# An antibody Fv against Bacillus subtilis YusI

The Fv covered a patch of YusI, an uncharacterized protein from Bacillus subtilis, made up of a loop bearing a tyrosine and a lysine, the basic helix that follows it, and a flank with two methionines. All structures and binding effects described here were computed, and none was measured in an experiment.

Target sequence: MSLTFYWYPKCGTCRKAKKWLEEHGKEINEIHIAEQPPSKEELKALYEKSGLDLKKFFNTSGMKYRELNLKEKLYHMSEDEQLELLASDGMLIKRPLTTDGEKVTVGFKEDQFEENWA

Starting Fv: VH: QVQLVESGGGVVRPGRSLRLSCAASGFTFSDYDMNWVRQAPGKGLEWVAYITSLTNDKYYRDSVKGRFTISRDDSKNTLYLQMNSLRTEDTAVYYCAREKIIDLFGDDYNFGMDVWGLGTTVTVSS VL: DIVMTQSPLSLSVTPGEPASISCRSSQSLWLSPNIYVLDWYLQKPGHSPQLLIYLASRRDSGVPDRFSGSGSGTEYTLKISRVEAEDVGVYYCMQSFIFPATFGQGTKLEIK

Backbone model:
Amino acid sequence: MSLTFYWYPKCGTCRKAKKWLEEHGKEINEIHIAEQPPSKEELKALYEKSGLDLKKFFNTSGMKYRELNLKEKLYHMSEDEQLELLASDGMLIKRPLTTDGEKVTVGFKEDQFEENWA
Amino acid sequence: QVQLVESGGGVVRPGRSLRLSCAASGFTFSDYDMNWVRQAPGKGLEWVAYITSLTNDKYYRDSVKGRFTISRDDSKNTLYLQMNSLRTEDTAVYYCAREKIIDLFGDDYNFGMDVWGLGTTVTVSS
Amino acid sequence: DIVMTQSPLSLSVTPGEPASISCRSSQSLWLSPNIYVLDWYLQKPGHSPQLLIYLASRRDSGVPDRFSGSGSGTEYTLKISRVEAEDVGVYYCMQSFIFPATFGQGTKLEIK
Repeated sequence: MSLTFYWYPKCGTCRKAKKWLEEHGKEINEIHIAEQPPSKEELKALYEKSGLDLKKFFNTSGMKYRELNLKEKLYHMSEDEQLELLASDGMLIKRPLTTDGEKVTVGFKEDQFEENWA
Repeated sequence: QVQLVESGGGVVRPGRSLRLSCAASGFTFSDYDMNWVRQAPGKGLEWVAYITSLTNDKYYRDSVKGRFTISRDDSKNTLYLQMNSLRTEDTAVYYCAREKIIDLFGDDYNFGMDVWGLGTTVTVSS
Repeated sequence: DIVMTQSPLSLSVTPGEPASISCRSSQSLWLSPNIYVLDWYLQKPGHSPQLLIYLASRRDSGVPDRFSGSGSGTEYTLKISRVEAEDVGVYYCMQSFIFPATFGQGTKLEIK
């Protein structure tokens, strides 16, 4: 079974996730998130299956001022508008984005990977 | 002192092979992405190949794919470029270069070639 | 592949005067807000290249503050506020946002 893995190759967190998947014998279909971002329709499907708050899909780590501004903007946006924004620029999506078509994780935490992909 | 030293260049005929080495010292080699960059006589810089730390992902310019192989041996602090089926167009000085590690968004990213070797010369002629 | 185009290809500058070199990419190098994956390198005569600017605007360690980088999207500029004799060489922009990484053609800077 192959996992779809949206990543940026020069990102350290993405590499840690990839290494974990390889060490656990997982086949991955790597997709460069800037070159081939998921479409709005693909994002909507993933979001609906994930059980996660849509805000979790946004790349907000490490930028306190930016996080505050984006949080405030998202508060005033419908889910459709948020999905449109994520689809407009793959670098806005929290990475890596990992899915088998039924389950989804955003980012990398070893305990979440063990729960979902081990 | 951070240092990169290339070796293995020479004069060869078209169709032959060479293996370049780049010896690294003064830093934790296994943490860094590495590059090969070349420069033909009187010409500009041309990126050739890249290898990532940790995952050993390899990337090449189109004109060398299938002929050149980048590799690394972290236990020997050495970067390699295996060059097969050499062509006259491959004639150049070959540099190895270290990719800088930068903290962005609380994560490490790899951008900028901050350490370069002195280069080794490869001449491919009949 | 992302094509990088530099202008001018040659520049002759009086010592003490400013210099400006432009670099255009065939597509955006935007990684995130205020982060553009564009480097500037200097190759002095007879030497290996050296990094001047990374991420469009950040000076590498030991690079004099008379060098500055700016730009966004597809347009980037390297400026030298006061050219010195040691600044002679060939300047290259390079993108490493998407593989394969690609250099501009180079800009040769000479002193009048």

Numbering is sequential along each chain and follows no antibody scheme. Binder residues are marked VH or VL, and unmarked residues belong to YusI. Each design was built on the baseline, the best sequence up to that point.

At the start, Lys10 formed a salt bridge with VH Glu99 amid several aromatic side chains. Along the helix, Arg15 paired with VH Asp33 and Lys18 with VH Asp57.

## The Lys10 loop and the basic helix

The first design combined VH D108P, VH Y109F and VL I98R. VH Asp108 had a backbone hydrogen bond to Gly12, VH Tyr109 lay against Tyr8 and Cys11 while bonding to Arg95, and VL Ile98 touched Glu35. Predicted affinity fell. The proline kept the Gly12 bond and the arginine reached the Ala34 backbone, while the phenylalanine lacked the hydroxyl for Arg95. No single mutation could be blamed.

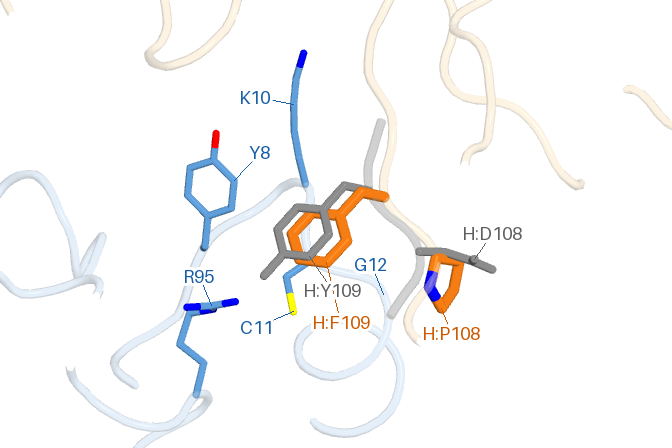
VH Y109F and D108P near Tyr8, Cys11, Gly12 and Arg95, with old side chains gray, new ones orange and target residues blue. These views use one predicted model apiece and draw its polar contacts as dashes; the text counts only contacts that most of the models share.

VH T55I, at a threonine resting on Arg15 and Lys18, came with VL P33I, at a proline without steady target contact. Predicted affinity was about the same. VH Ile55 met Trp7, Arg15 and Lys19, and VL Ile33 reached Lys64 and Asp89, but VH Phe105 left Met63. Contacts seem to have been traded without net gain.

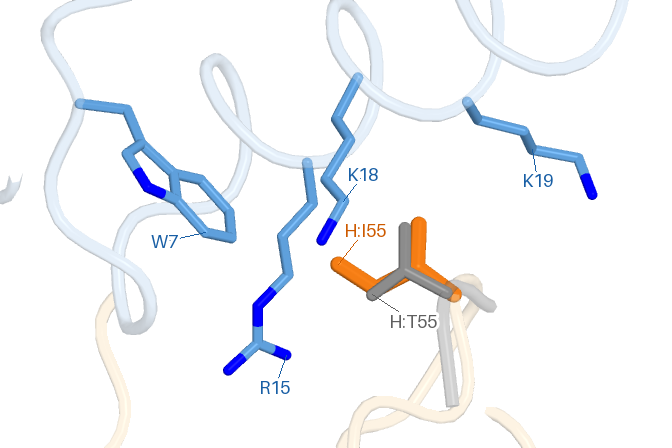
VH T55I among Trp7, Arg15, Lys18 and Lys19.

Next, VH S53E and F105T replaced a serine hydrogen-bonded to Arg15 and a ring lying on Met63. The pair was predicted to be harmless. The glutamate formed a salt bridge with Arg15 and the threonine bonded to the Gly62 backbone, perhaps just repaying what had been removed.

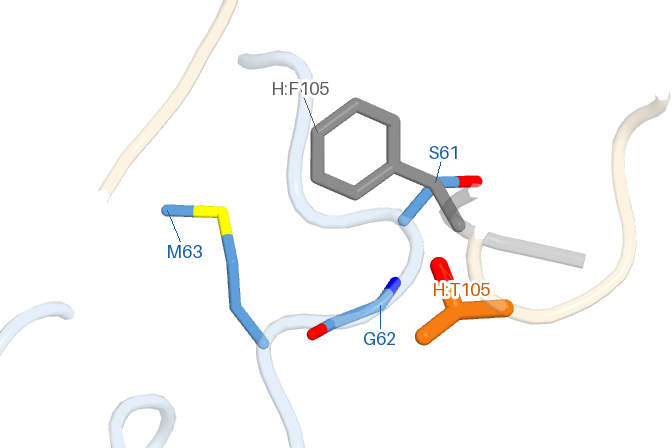
VH F105T beside Ser61, Gly62 and Met63.

VH D107Y and Y109V removed both an aspartate that touched Gly12 and hydrogen-bonded to Thr13, and the tyrosine spanning Tyr8, Cys11 and Arg95. Predicted affinity hardly moved. VH Tyr107 turned to Ser61 and the valine only grazed Lys10. New contacts between VH Leu104 and Gly62 may have compensated.

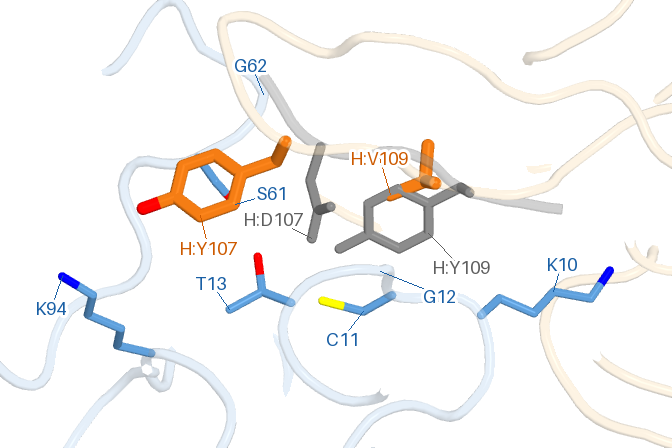
VH D107Y and Y109V with Lys10, Cys11, Thr13 and Ser61.

VH D107Q, VH N110E and VL I98K altered the contacts with Thr13, Lys10 and Glu35, respectively. This design was expected to be a much weaker binder. The glutamine exchanged the Thr13 hydrogen bonds for bonds to Arg95, the glutamate paired with Arg15, and the lysine touched Glu35 without a salt bridge. The new charges may have suited their surroundings poorly, though their effects were not separated.

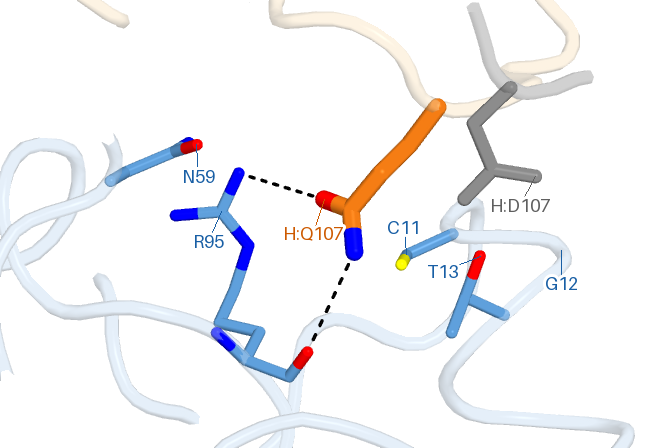
VH D107Q near Gly12, Thr13 and Arg95.

On its own, VH Y109L replaced the tyrosine at Tyr8, Cys11 and Arg95. It was predicted to be harmless. Leucine kept only the Cys11 contact, suggesting that neither the ring nor its bond to Arg95 was essential.

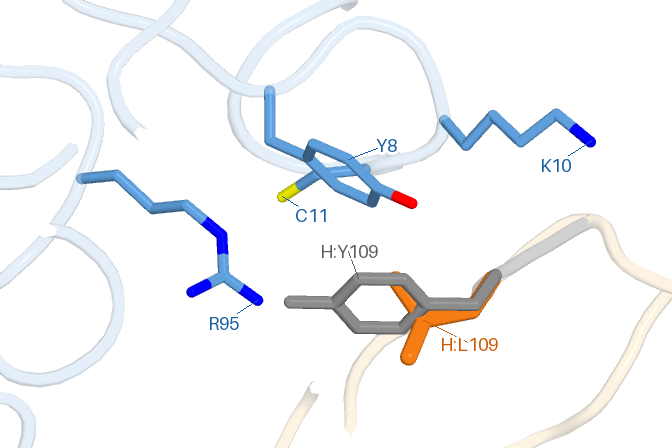
VH Y109L with Tyr8, Lys10, Cys11 and Arg95.

Another design carried VH T52Y, D57N and D108N. VH Thr52 had touched Arg15, VH Asp57 had paired with Lys18 near the like-charged Glu30, and VH Asp108 had bonded to Gly12. Predicted affinity was far lower. The tyrosine spread onto Trp7 and Pro9, VH Asn57 hydrogen-bonded to Lys18 and Glu30, and the Gly12 bond survived. Losing the Lys18 salt bridge may have mattered, as may crowding around Arg15, which lost its bond to VH Ser53.

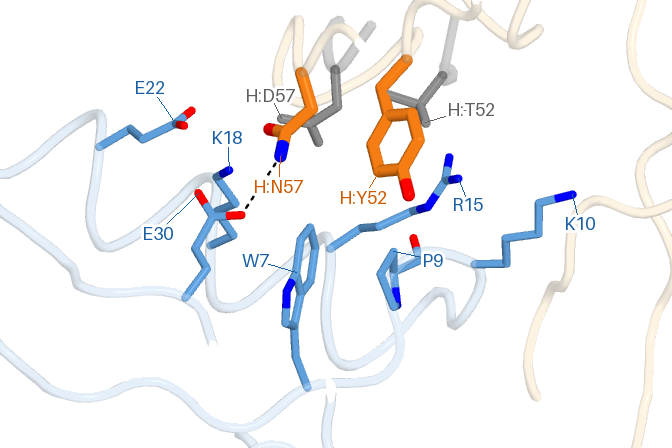
VH D57N and T52Y with Trp7, Pro9, Arg15, Lys18 and Glu30.

VH N110Y, still on the starting sequence, changed an asparagine hydrogen-bonded to Lys10. Predicted affinity rose, and this became the baseline. The tyrosine kept a backbone bond to Lys10 and lay against both Lys10 and Arg15. A ring can cover the aliphatic stems of basic residues, which plausibly helped here.

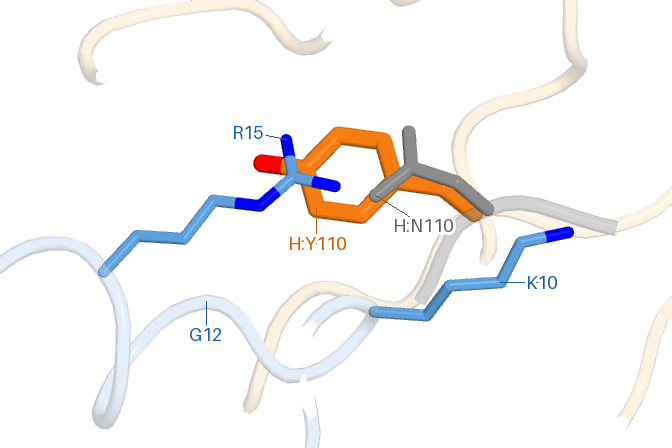
VH N110Y beside Lys10, Gly12 and Arg15.

## The methionine flank and the Arg15 region

In this baseline VL Pro33 rested on Met63 and Arg66, and VL P33I was tried alone. Predicted affinity was essentially unchanged. Isoleucine touched the same residues, apparently an even swap of nonpolar side chains.

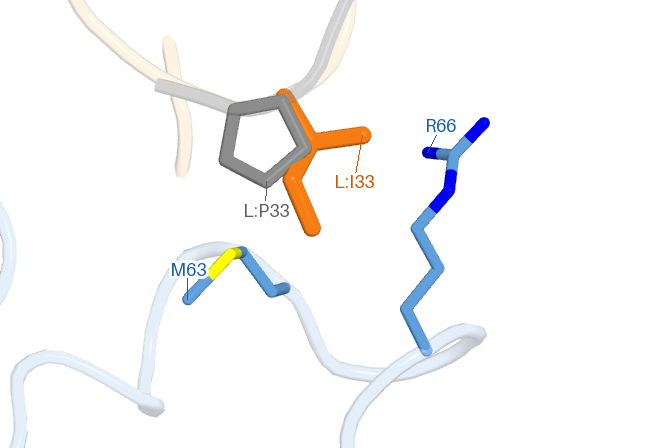
VL P33I next to Met63 and Arg66.

VL P33I was then joined by VH Y110S, removing the ring on Lys10 and Arg15, and VL D60A, at a site without steady contact. The combination was predicted to be harmless. The serine held only a backbone bond to Lys10, and the isoleucine shifted to Glu67 and Leu68. New contacts at Ser61 and Lys64 may have offset the missing ring, which was evidently dispensable in this setting.

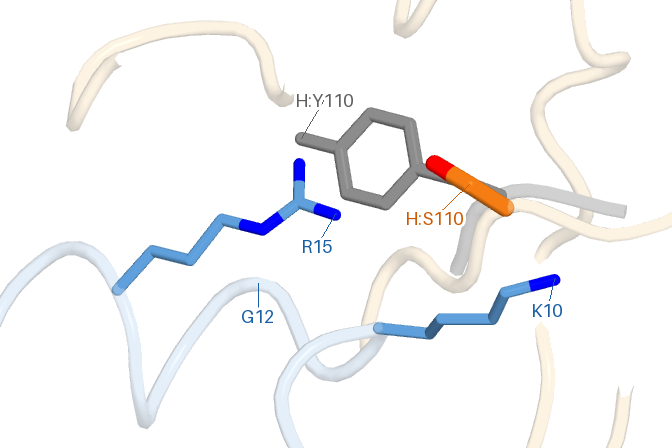
VH Y110S with Lys10, Gly12 and Arg15.

VL W30F and P33I together replaced the tryptophan on Asp89 and Met91 and the proline on Met63 and Arg66. Predicted affinity was slightly higher, and both were carried forward. The phenylalanine stayed on Met91, while the isoleucine had no lasting contact. Since VL P33I alone had been neutral, the smaller ring may have fitted better, although the contacts showed no clear gain.

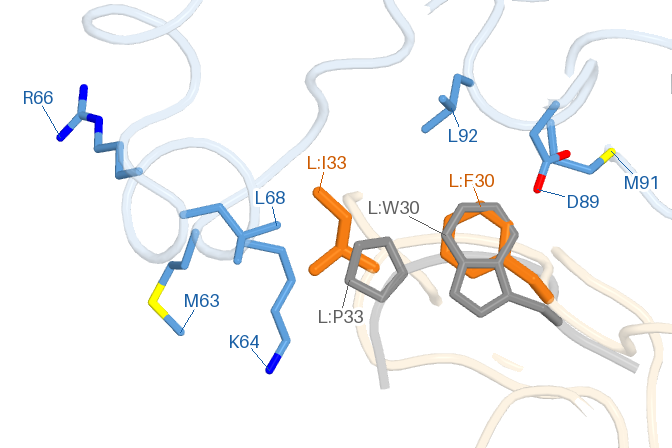
VL W30F and P33I near Met63, Arg66, Asp89 and Met91.

VH S53W put a large ring in place of the serine hydrogen-bonded to Arg15. Predicted affinity stayed level. Tryptophan only brushed Arg15, and small gains elsewhere, including VH Tyr110 against Gly12, perhaps balanced the lost bonds.

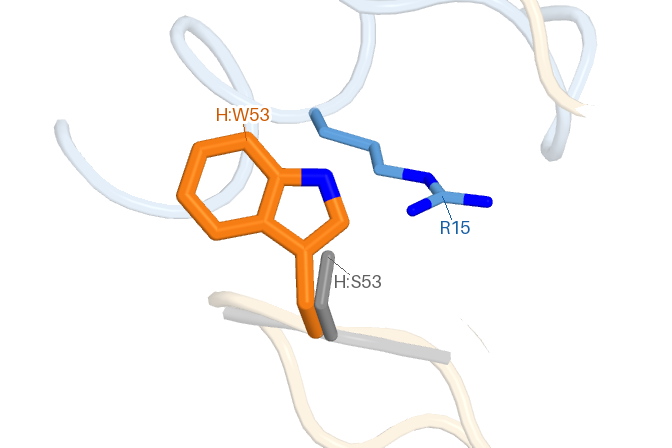
VH S53W beside Arg15.

VL I33E introduced an acid where the isoleucine had no steady partner. It was predicted to be harmless and was not kept. The glutamate touched Met63 and formed a salt bridge with Arg66, but such pairs at the edge of an interface may barely repay the cost of shedding water.

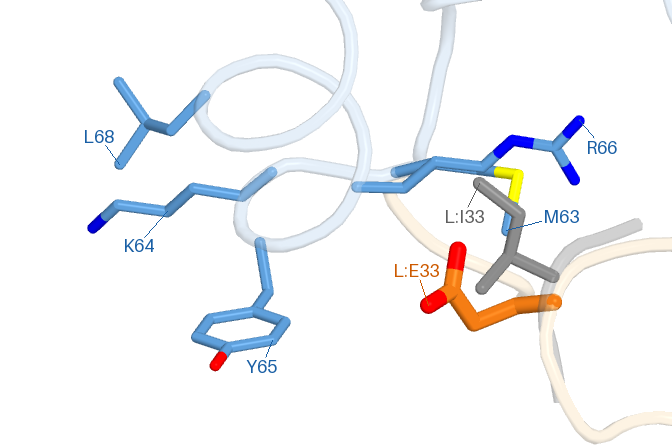
VL I33E with Met63, Lys64 and Arg66.

The same VL I33E was then combined with VL V37A and VH D107N. Of the old residues, only the aspartate had steady contacts, with Gly12 and Thr13. This design was expected to be a stronger binder and became the baseline. The asparagine preserved the Thr13 hydrogen bonds without a charge, the glutamate scarcely reached Arg66, and the alanine stayed off the target. The contacts did not explain the gain, which belongs to the combination.

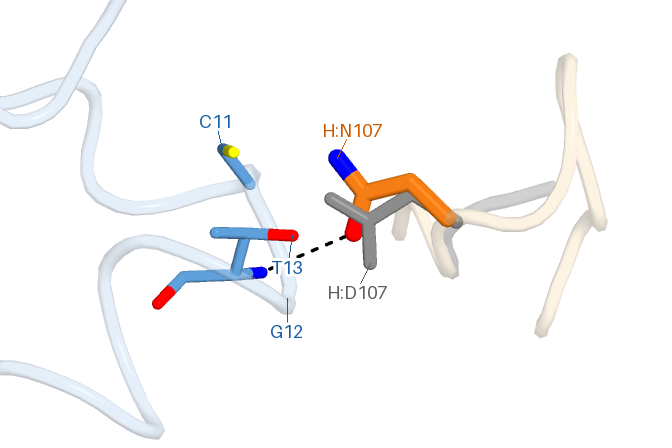
VH D107N beside Cys11, Gly12 and Thr13.

## The aromatic cluster and its rim

VH T55W and F111D changed the threonine on Arg15 and Lys18 and the phenylalanine against Tyr8 and Lys10. Together they were predicted to be harmful. The tryptophan added Lys19 and a hydrogen bond to Glu22, but its neighbours lost their hold on Arg15, and the aspartate made no steady contact. Either the missing ring or the disturbance at Arg15 could account for the result.

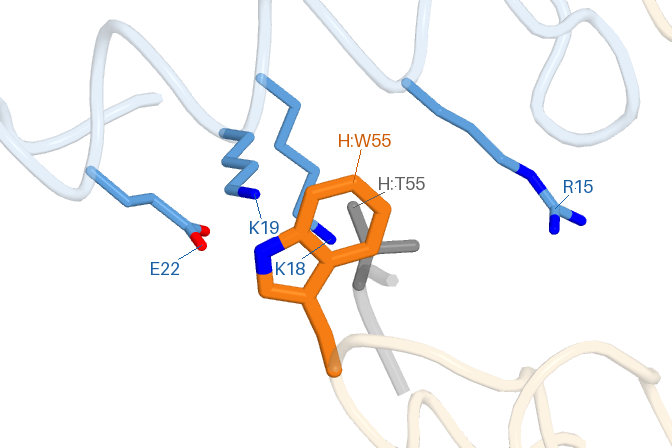
VH T55W along Arg15, Lys18, Lys19 and Glu22.

VL I98K alone replaced the isoleucine lying against Glu35. Predicted affinity fell. Lysine still touched Glu35 but formed no salt bridge, and VH Tyr110 lost its backbone bond to Lys10. An unpaired positive charge is probably costly here, which would also fit the earlier designs with lysine or arginine at this position.

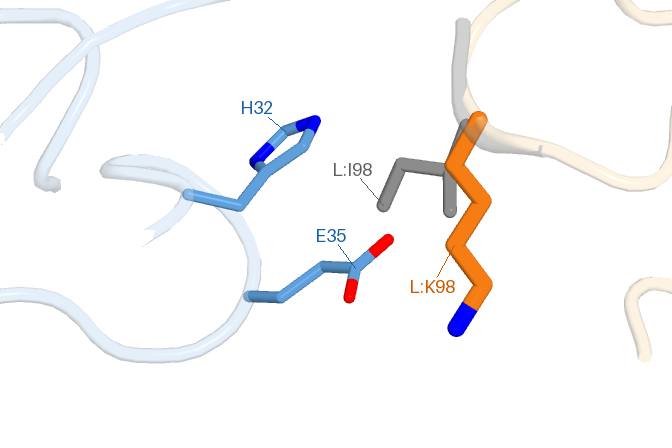
VL I98K near His32 and Glu35.

VH Y110E exchanged the ring on Lys10 and Arg15 for an acid. Predicted affinity was probably lower. The glutamate gained a salt bridge to Arg15 but no longer lay against Lys10, and VH Ser53 lost its Arg15 bond. With VH Asp33 already paired to that arginine, another acid may have had little to offer.

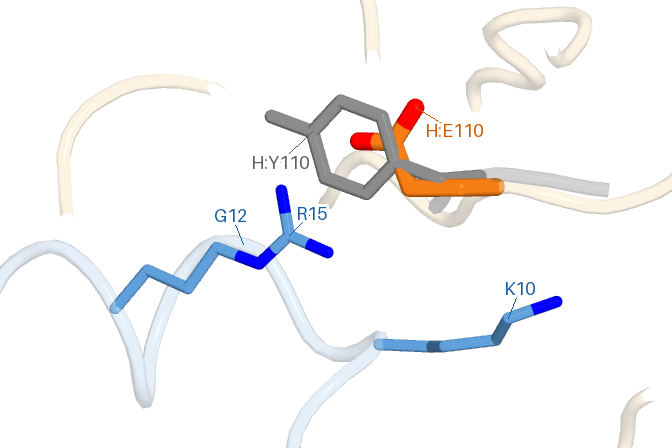
VH Y110E with Lys10, Gly12 and Arg15.

VH Y50W, N107S and Y110W replaced a tyrosine on Lys10, the asparagine bonded to Thr13, and the tyrosine on Lys10 and Arg15. Predicted affinity was much as before. VH Trp50 covered Pro9 and Lys10, the serine kept the Thr13 bonds, and VH Trp110 lay on Gly12 and Arg15. Each substitute apparently preserved enough of the old chemistry.

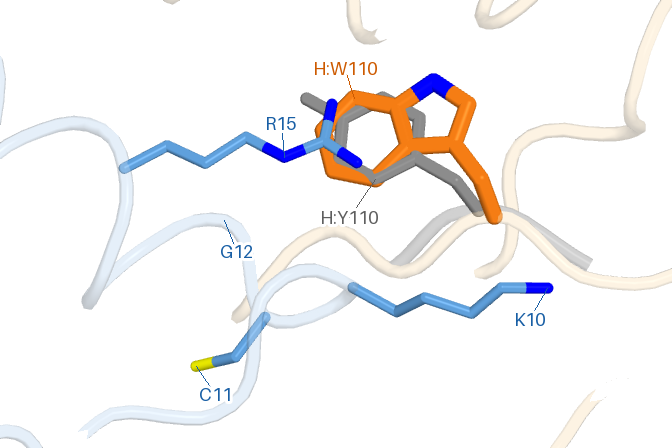
VH Y110W among Lys10, Cys11, Gly12 and Arg15.

VH T52Q, F105L and Y109A altered the threonine on Arg15, the phenylalanine on Ser61 and Met63, and the tyrosine at Tyr8, Cys11 and Arg95. The result was expected to be a weaker binder. The glutamine bonded to Arg15 and the Pro9 backbone, and the leucine retained Met63, but the alanine merely grazed Lys10. Alanine may have been too small where leucine and valine were tolerated, or VH position 52 may have resisted enlargement.

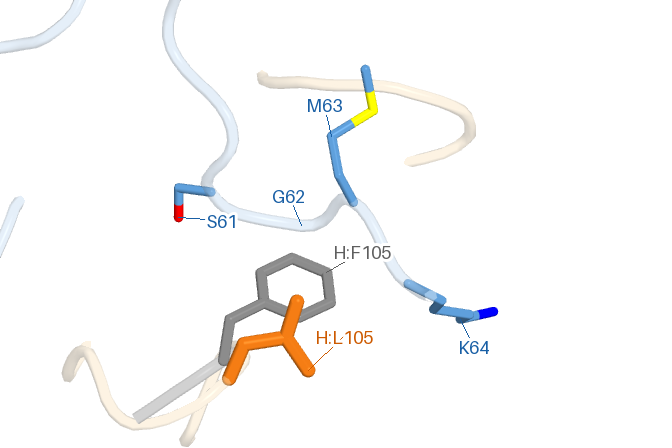
VH F105L beside Ser61, Gly62, Met63 and Lys64.

## The whole interface

The best design carried VH D107N and N110Y with VL W30F, P33E and V37A. Its predicted affinity was far higher than that of the starting Fv, and its interface was modelled with confidence.

Final Fv: VH: QVQLVESGGGVVRPGRSLRLSCAASGFTFSDYDMNWVRQAPGKGLEWVAYITSLTNDKYYRDSVKGRFTISRDDSKNTLYLQMNSLRTEDTAVYYCAREKIIDLFGNDYYFGMDVWGLGTTVTVSS VL: DIVMTQSPLSLSVTPGEPASISCRSSQSLFLSENIYALDWYLQKPGHSPQLLIYLASRRDSGVPDRFSGSGSGTEYTLKISRVEAEDVGVYYCMQSFIFPATFGQGTKLEIK

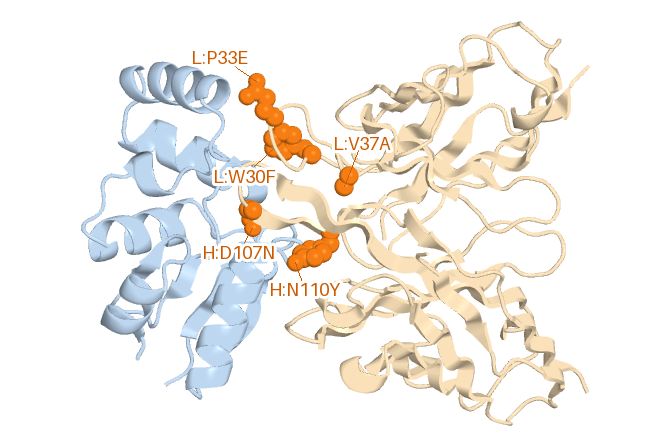
The final complex, with YusI pale blue, the Fv pale orange and side chains that differ from the start as orange spheres.

The predictions favored a binder that met YusI's basic residues with both acids and rings. Every baseline kept VH Glu99 for Lys10, VH Asp33 for Arg15 and VH Asp57 for Lys18, although none was tested alone. VH Tyr50, VH Phe111, VL Phe97 and VL Phe99 supplied aromatic surface around Tyr8 and Lys10. Tyrosine at VH 110, lying across Lys10 and Arg15, gave the clearest gain from a single mutation.

Around that core, the predictions favored a small neutral hydrogen-bonding residue at VH 107 facing Thr13, phenylalanine at VL 30 against Met91, and isoleucine at VL 98. VH 53, VH 105 and VL 33 accepted varied side chains, and leucine sufficed at VH 109. The models argued against a positive charge at VL 98 and probably against an acid at VH 110. Evidence from combined mutations also cautioned against enlarging VH Thr52, neutralizing VH Asp57 or removing the ring of VH Phe111. An extra salt bridge alone did not raise predicted affinity.